The chemical problem at this site is how to cover a patch rich in carboxylates, which are costly to take out of water unless they find new polar partners. The target is a DUF5615 domain-containing protein from a Chloroflexota bacterium, and its acidic side chains lie among alanines, leucines and an isoleucine, spread over loops and helices. Every structure and outcome here is a computed prediction, not a measurement.

Target: MPLALLCDEHIDYDIIVGLVGQGIDAVSAQQIGLAATDDALILAEARRLGRVIYTGDDDYLLLNSSGILHPGIFYHHPLKYSIGQAIDAVATACQVLSAEEMANRVEFL

The binder is an antibody Fv, starting from: VH: DVQLQESGPSLVKPSQTLSLTCSVTGDSIRNHKWSWIRKFPGNRLEYMGFVSYSGSTYYNPSLKSRISITRDTSKNQYYLDLNSVTTEDTATYYCANSKGPYWGQGTLVTVSA VL: DIVLTQSPATLSVTPGNSVSLSCRASQSIEGVLHWYQQKSHESPRLLIKYASALLSGIPSRFSGSGSGTDFTLSINSVETEDFGMYFCQQTLTTPRTFGGGTKLEIK

Modelled complex:
């Protein structure tokens, strides 16, 4: 069962469209009313929804190391991939990794 | 090396709009979330709001009907407009990136008849 | 709104001694508390994020602890440059709020 995603506000919308086109349940923070929302509150909502957070914001790395619980974080630097490369990397991770494996973990993509 | 500088009037009359500019150097304004914070006499800090990566805003509910935060990415600036000010709005106003560590030096704005 | 209560309001200390500053939240904010220092005529300086994560460039004599409602900023061996105001801030619940501050002054 592929992981569902909550994509951070800065994630390019074309990546989100591409993920949905590959059958990944991905929504952006904007789509669910979390535009202009603090990272800790976004993380709390991801926990409520059971969605892995997809982000290039390294503040989530500090949140993780502080011990705050979450369903998992996919992290890569915003400039690491082209749009197509990001879609492929994220979609593969969603299909290969389980919710149990991702709980309270950062996966560096 | 990100640097922020507030600019605008130091004196505003009651009922007018307080308008401030934050000029950012050292990075593109698109790469951060940007806040306005104010410090009242007596050392009370109030978080006013921020503008996010997409241009979406959050405003403190105590200011919601009076506050506007906007940005101009071509000038690498973001702005505070606070409408209908009273003497209670006298404070030092700071611009900052929302997550730290970058803050402007602050600008004192006095609201007085 | 979440109220952050800082104590003491003023703390007098001789340089070289250690101090602890308290910040208490009116309800649980988990670990989502940040500490700022503000010296006279300067802007606030972020010291610690998420209760205990010391920012780069901040001296190791600063440390933070706590979760839930009770938080502490500790300064081992206070130096003369450490005098000033200290504020806590929570960003778990909107609106984001600051504590009233603790003034650290020379004894």
């Amino acid at each position: 069962m592929p992981l569902a995603l909550l994509c951070d506000e800065h994630i390019d919308y074309d990546i989100i469209v591409g993920l949905v086109g590959q059958g990944i349940d991905a929504v952006s923070a904007q789509q669910i009313g979390l535009a202009a929302t603090d990272d800790a509150l976004i993380l709390a909502e991801a926990r409520r929804l059971g969605r892995v957070i997809y982000t290039g914001d390294d503040d989530y790395l500090l949140l993780n190391s502080s011990g705050i619980l979450h369903p998992g974080i996919f992290y890569h630097h915003p400039l690491k991939y082209s749009i197509g490369q990001a879609i492929d990397a994220v979609a593969t991770a969603c299909q290969v990794l389980s919710a149990e494996e991702m709980a309270n973990r950062v996966e560096f993509l | 090396d990100v640097q922020l500088q507030e600019s605008g009037p130091s004196l505003v009359k009651p009922s007018q709009t307080l308008s401030l500019t934050c000029s950012v150097t050292g990075d593109s304004i698109r790469n951060h979330k940007w806040s306005w914070i104010r410090k009242f006499p007596g050392n009370r800090l109030e978080y006013m709001g921020f503008v996010s990566y997409s241009g979406s805003t959050y405003y403190n509910p105590s200011l919601k009907s009076r506050i506007s935060i906007t940005r101009d990415t071509s000038k690498n600036q973001y702005y505070l407009d606070l409408n209908s000010v009273t003497t209670e709005d006298t404070a030092t106003y700071y611009c900052a990136n929302s997550k730290g560590p970058y803050w402007g030096q602050g600008t004192l704005v006095t609201v007085s008849a | 709104d979440i109220v952050l209560t800082q104590s003491p309001a003023t703390l007098s200390v001789t340089p070289g001694n250690s101090v602890s500053l308290s910040c208490r939240a009116s309800q649980s904010i988990e670990g989502v508390l940040h500490w700022y220092q503000q010296k006279s005529h300067e802007s606030p300086r972020l010291l610690i994020k998420y209760a205990s994560a010391l920012l780069s460039g901040i001296p190791s004599r600063f440390s933070g602890s706590g979760s839930g409602t009770d938080f502490t900023l500790s300064i081992n061996s206070v130096e003369t440059e450490d005098f000033g105001m200290y504020f806590c801030q929570q960003t778990l619940t909107t609106p984001r709020t600051f504590g009233g501050g603790t003034k650290l002054e020379i004894k």

Binder residues are marked HC for heavy chain or LC for light chain, and unmarked residues are the target's. Numbering is sequential along each chain. Each mutant is built on, and compared with, the best design so far, the incumbent.

## Mutant 1

HC F50Y/Y58R with LC K49L/R96L is predicted to hurt binding badly. In the incumbent, LC Lys49 pairs with Asp59 and LC Arg96 with Asp38, while HC Phe50 rests on Ala36 and Thr37 and HC Tyr58 grazes Ala36. The mutant cannot be placed reliably. Replacing cations with leucines plausibly strands the aspartates, though no substitution is isolated.

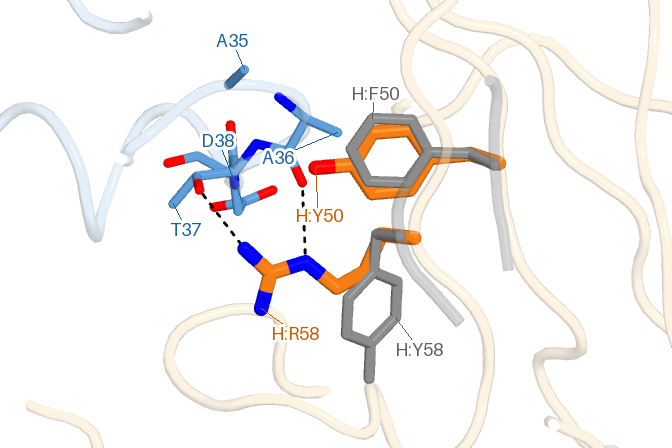
HC F50Y/Y58R near target Ala35 to Asp38, with old side chains gray, new ones orange and target residues blue. In every panel, a dashed line is a polar contact in that particular model; the text follows the consensus of the predictions, so the two can differ.

## Mutant 2

The HC S56V variant is expected to bind about as well as the incumbent. This CDR-H2 serine only brushes Glu9, Ala35 and Ala36. Valine settles against both alanines, and HC Lys99 meets Asp39, but the extra packing brings no clear benefit.

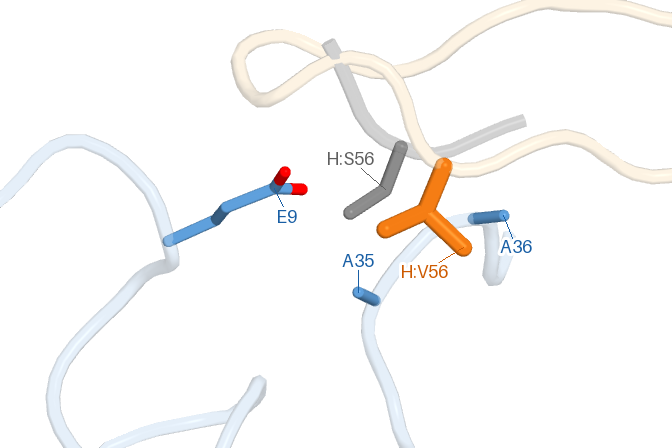
HC S56V beside target Glu9, Ala35 and Ala36.

## Mutant 3

Introduced into CDR-L2, LC Y50R severely compromises predicted affinity. The tyrosine hydrogen-bonds to Asp59 and lays its ring against Asp59, Leu62 and Leu63; with arginine, no dependable pose emerges. A cation might seem suited to the aspartate, but probably cannot replace an aromatic face against the leucines.

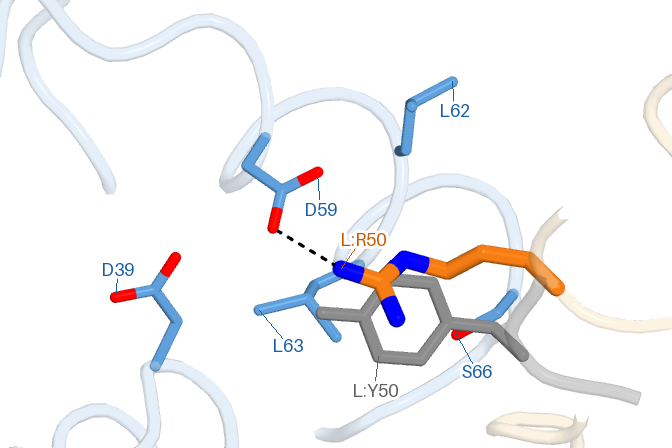
LC Y50R beside target Asp59, Leu62 and Leu63.

## Mutant 4

Following HC S56A, modelled binding is essentially unchanged. Alanine exchanges the serine's glancing contacts for packing against Ala35. Since valine is also tolerated, the hydroxyl appears dispensable.

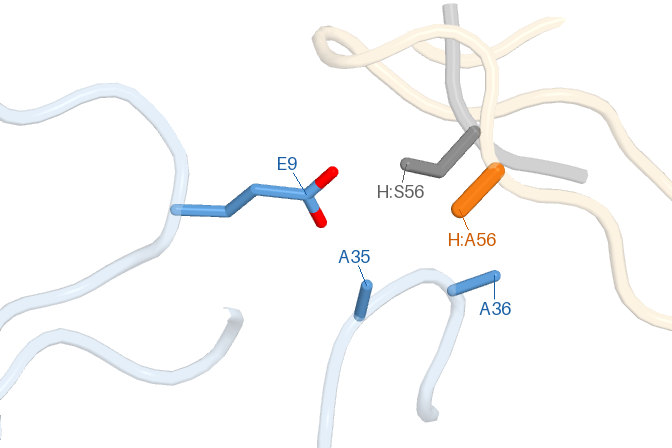
HC S56A near target Glu9, Ala35 and Ala36.

## Mutant 5

HC R30T/H32R/Y53M with LC T94S looks neutral for predicted binding. HC Met53 covers Glu9 and His10 as the tyrosine does, and neither CDR-H1 position engages the target before or after. LC Ser94 comes just within reach of Asp38 and Leu41, while HC Ser52 slips off Ala36.

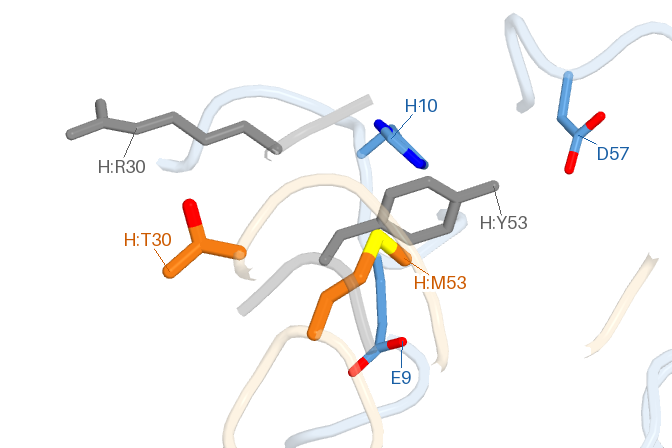
HC R30T/Y53M with target Glu9, His10 and Asp57.

## Mutant 6

The LC T91V variant is computed to bind much like the incumbent. Threonine in this CDR-L3 position skims Asp38 and Ala40. Valine, similar in shape but with a methyl for the hydroxyl, sits more snugly against Asp38 to no evident advantage.

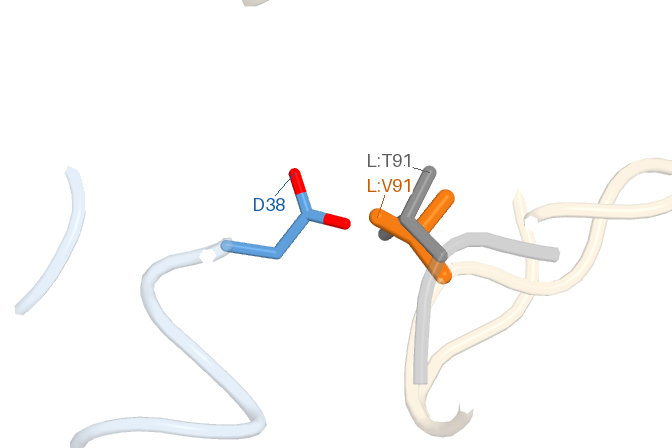
LC T91V beside target Asp38.

## Mutant 7

HC Y58F with LC E30D/Y50R gives a far lower predicted affinity. The incumbent's LC Glu30 pairs with Arg47 and its HC Tyr58 is marginal, but the mutant has no trustworthy pose to compare. Taking LC Tyr50 from Asp59 and the leucines could suffice, since that substitution is so damaging alone.

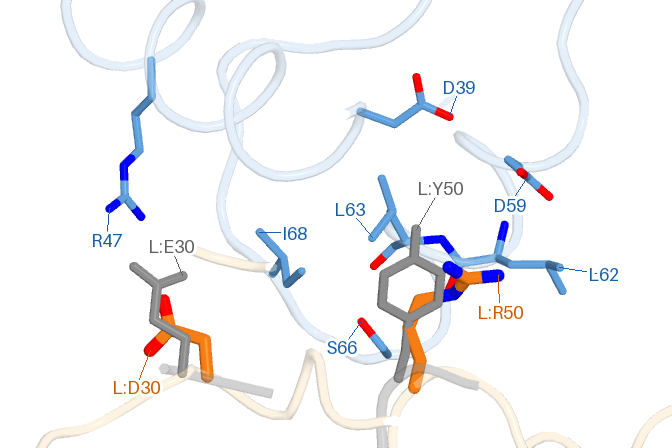
LC E30D/Y50R with target Arg47, Asp59, Leu62 and Leu63.

## Mutant 8

Following HC F50L with LC T91Y/R96K, modelled binding is impaired. HC Leu50 keeps Ala36 but loses Thr37, LC Tyr91 presses on Ala40, and LC Lys96 preserves the salt bridge to Asp38. LC Tyr50 also reaches Ile68, and LC Ala53 meets Leu62. With so much kept or gained, the contacts do not readily explain the decline.

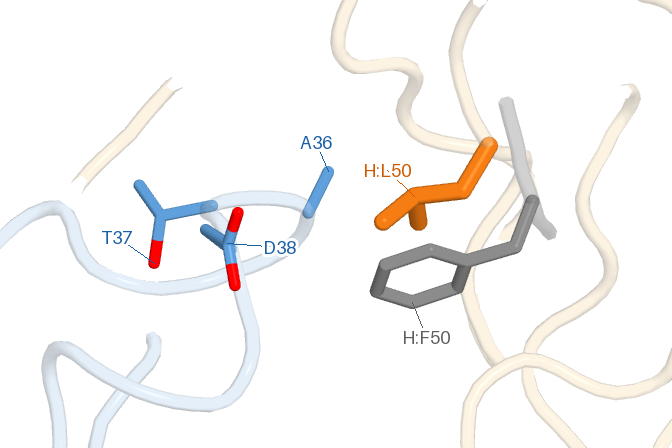
HC F50L near target Ala36, Thr37 and Asp38.

## Mutant 9

HC S52P/Y58P with LC T91S/R96S is predicted to weaken binding sharply. No reliable complex is available to inspect. Proline cannot supply the hydrogen bond from HC Ser52 to Glu9 and may distort CDR-H2, while serine cannot replace the charge of LC Arg96 at Asp38. Any of these could contribute.

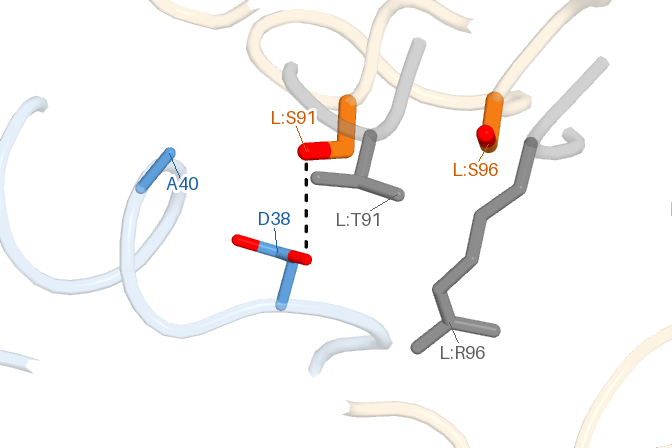
LC T91S/R96S beside target Asp38 and Ala40.

## Mutant 10

The LC L92Y variant is expected to bind more tightly, and becomes the incumbent. Like the leucine, this CDR-L3 tyrosine only grazes Ala40 and Leu41. LC Glu30 leaves Arg47 for Ile68, and hydrogen bonds disappear between HC Lys33 and the Thr37 backbone and between LC Tyr50 and Asp59. These contacts offer no clear reason for the gain.

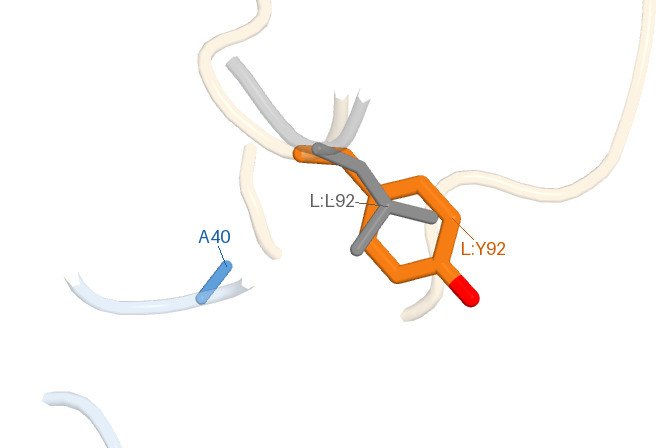
LC L92Y near target Ala40.

## Mutant 11

LC G31A/T91V/T94Y/R96Q greatly reduces computed affinity. LC Ala31 and LC Val91 stay peripheral, but LC Tyr94 adds hydrogen bonds to the Ala36 and Asp38 backbone and packs against Thr37, Asp38 and Leu41. LC Gln96, however, offers Asp38 a hydrogen bond in place of a salt bridge.

Other ion pairs shuffle: HC Lys99 leaves Asp58 and takes Asp39 from HC Lys33, and LC Glu30 regains Arg47. Losing the charge at Asp38 may outweigh the new contacts, though that effect is not isolated.

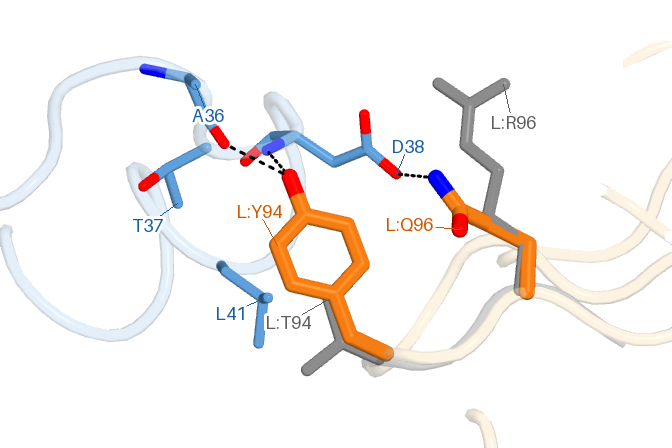
LC T94Y/R96Q with target Ala36, Thr37, Asp38 and Leu41.

## Mutant 12

Following HC Y53M/P101T with LC E30Y, predicted binding improves, and all three are carried forward. HC Met53 retains the packing on Glu9 and His10 and adds a backbone hydrogen bond to Glu9. In CDR-L1, LC Tyr30 covers Gly67 as well as Ile68, while HC Thr101, like the proline, makes no lasting contact.

Around them, LC Tyr92 reaches Ile68, HC Lys99 switches from Asp58 to Asp59, HC Ser52 moves from Ala36 to Ala35, and HC Lys33 loses its pairing with Asp39. Trading a carboxylate for a ring plausibly suits a nonpolar patch on an acidic surface, but the credit belongs to the set.

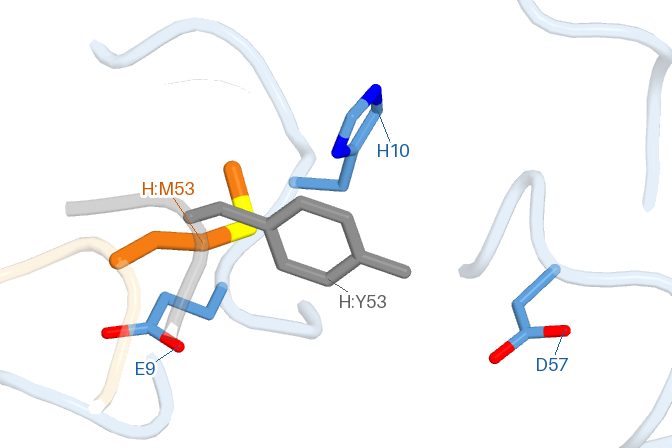
HC Y53M near target Glu9, His10 and Asp57.

## Mutant 13

HC H32R seems to leave modelled binding where it is. Neither histidine nor arginine holds a contact from this CDR-H1 position, suggesting that positive charge does little without a partner.

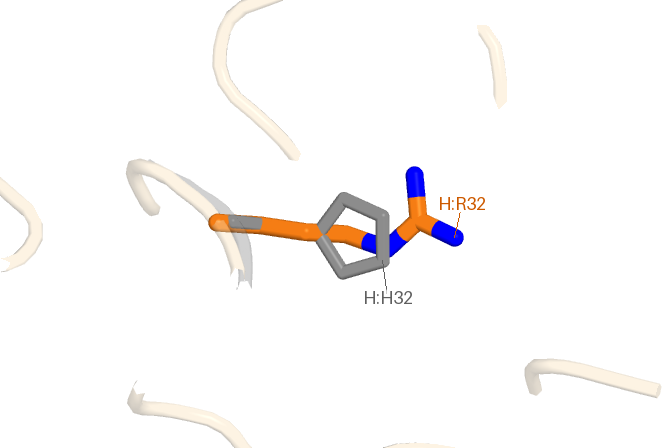
HC H32R, with no target residue near enough to draw.

## Mutant 14

The LC Y30T/Y50H/Y92N/R96K variant is predicted to bind far more weakly than the incumbent, and its placement is uncertain. It removes the tyrosines covering Ala40, Leu62, Leu63, Gly67 and Ile68, and alters the partner of Asp38. Smaller polar replacements probably cover that surface poorly, though the lysine may share the blame.

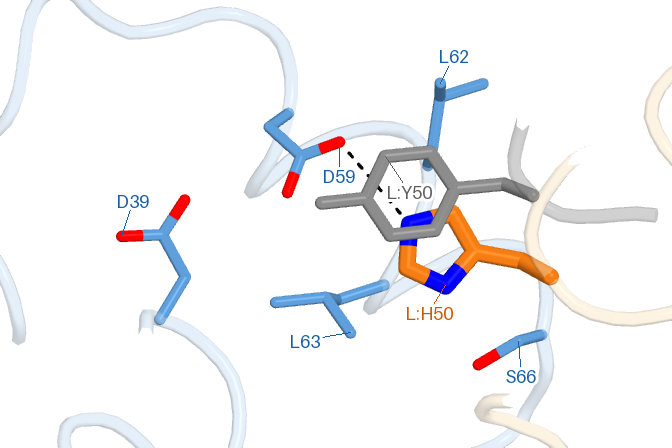
LC Y50H beside target Asp59, Leu62 and Leu63.

## Mutant 15

Introduced into this newer incumbent, HC S56A again roughly conserves predicted affinity. Serine and alanine both lie at the fringe of Ala35 and Ala36, consistent with a permissive edge position.

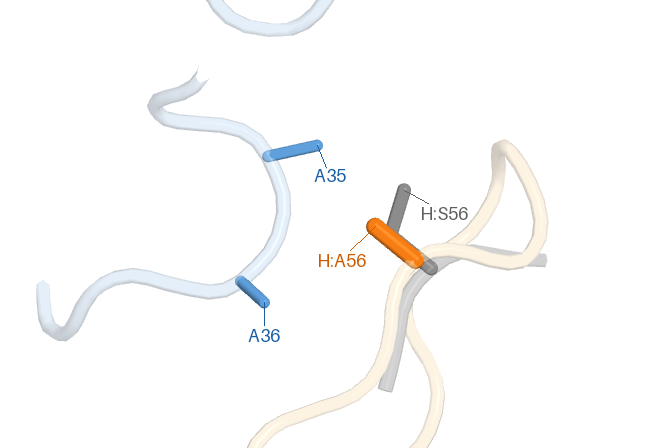
HC S56A near target Ala35 and Ala36.

## Mutant 16

Following LC R96K, the complex shows weaker computed binding. Both side chains lie against Asp38 and form a salt bridge with it, so the contacts do not distinguish them. Arginine's flat guanidinium may fit the carboxylate better than lysine's amine, which could also help explain mutant 8.

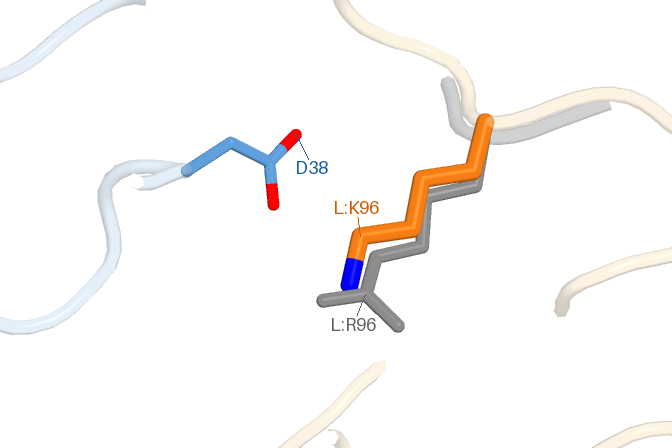
LC R96K beside target Asp38.

## Mutant 17

HC K33R/F50V with LC L54R/T94S is predicted to help binding, and the set is kept. Where HC Lys33 only skirts the target, HC Arg33 reaches from CDR-H1 to restore the Asp39 salt bridge and the hydrogen bond to the Thr37 backbone. HC Val50 draws back from Ala36 as HC Ser52 closes on it. LC position 54 remains out of contact, and LC position 94 marginal. HC Arg33 is the likeliest contributor, but is not tested alone.

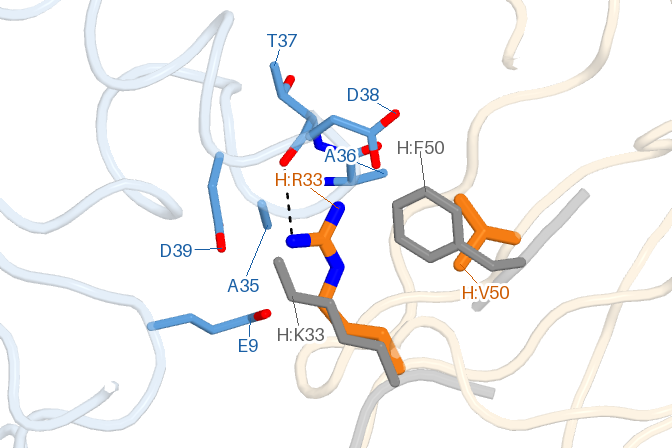
HC K33R/F50V with target Ala36, Thr37 and Asp39.

## Mutant 18

The variant carrying HC Y58L with LC G31S/S94I is expected to bind about as well as the incumbent, which stays. Light touches become packing, HC Leu58 on Ala36, LC Ser31 on Ser66 and LC Ile94 on Leu41, yet filling out the rim appears to add little.

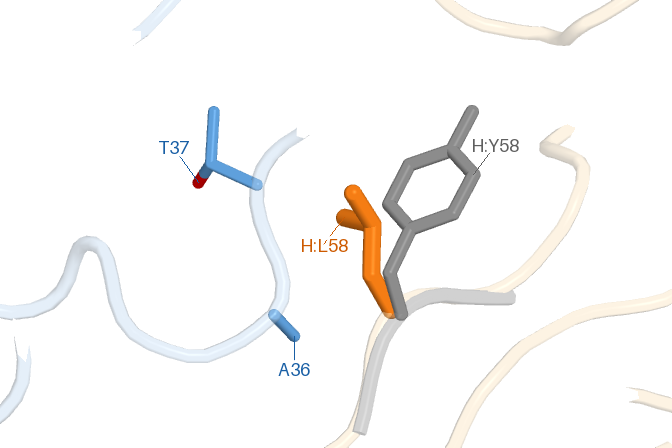
HC Y58L near target Ala36 and Thr37.

## What the target wants

The best design is mutant 17, carrying HC K33R/F50V/Y53M/P101T and LC E30Y/L54R/L92Y/T94S. Its interface is confidently modelled, and its predicted binding is far better than the starting Fv's.

Final sequence: VH: DVQLQESGPSLVKPSQTLSLTCSVTGDSIRNHRWSWIRKFPGNRLEYMGVVSMSGSTYYNPSLKSRISITRDTSKNQYYLDLNSVTTEDTATYYCANSKGTYWGQGTLVTVSA VL: DIVLTQSPATLSVTPGNSVSLSCRASQSIYGVLHWYQQKSHESPRLLIKYASARLSGIPSRFSGSGSGTDFTLSINSVETEDFGMYFCQQTYTSPRTFGGGTKLEIK

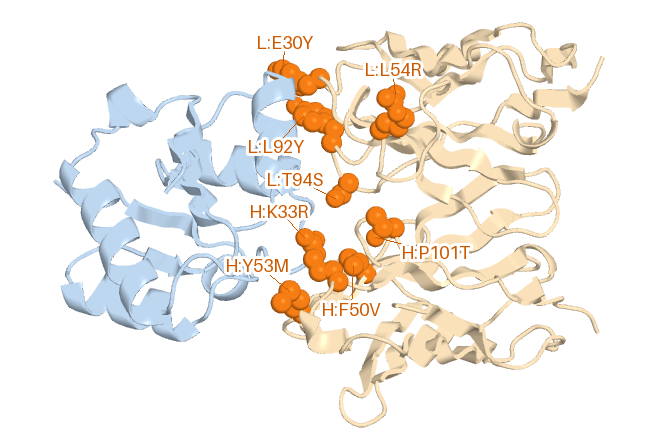
The final complex, with the target pale blue, the binder pale orange and side chains that differ from the start as orange spheres.

The predictions favor cations placed directly against the aspartates: LC Arg96 at Asp38, HC Arg33 at Asp39, HC Lys99 at Asp57 and Asp59, and the framework's LC Lys49 at Asp59. The evidence is firmest for LC Arg96, where even lysine falls short.

They also favor aromatic cover for the nonpolar surface, with LC Tyr50 on Leu62 and Leu63, and LC Tyr30 and LC Tyr92 around Ile68. At Glu9, the model uses the small hydrogen-bonding side chains of HC Ser52 and HC Ser54, while methionine or tyrosine at HC position 53 lies over Glu9 and His10.

The predictions argue against neutralizing LC position 96 or trading the ring of LC Tyr50 for a charge, and less certainly against prolines in CDR-H2. Rim positions such as HC 56 tolerate modest changes, but extra packing there earns little predicted affinity.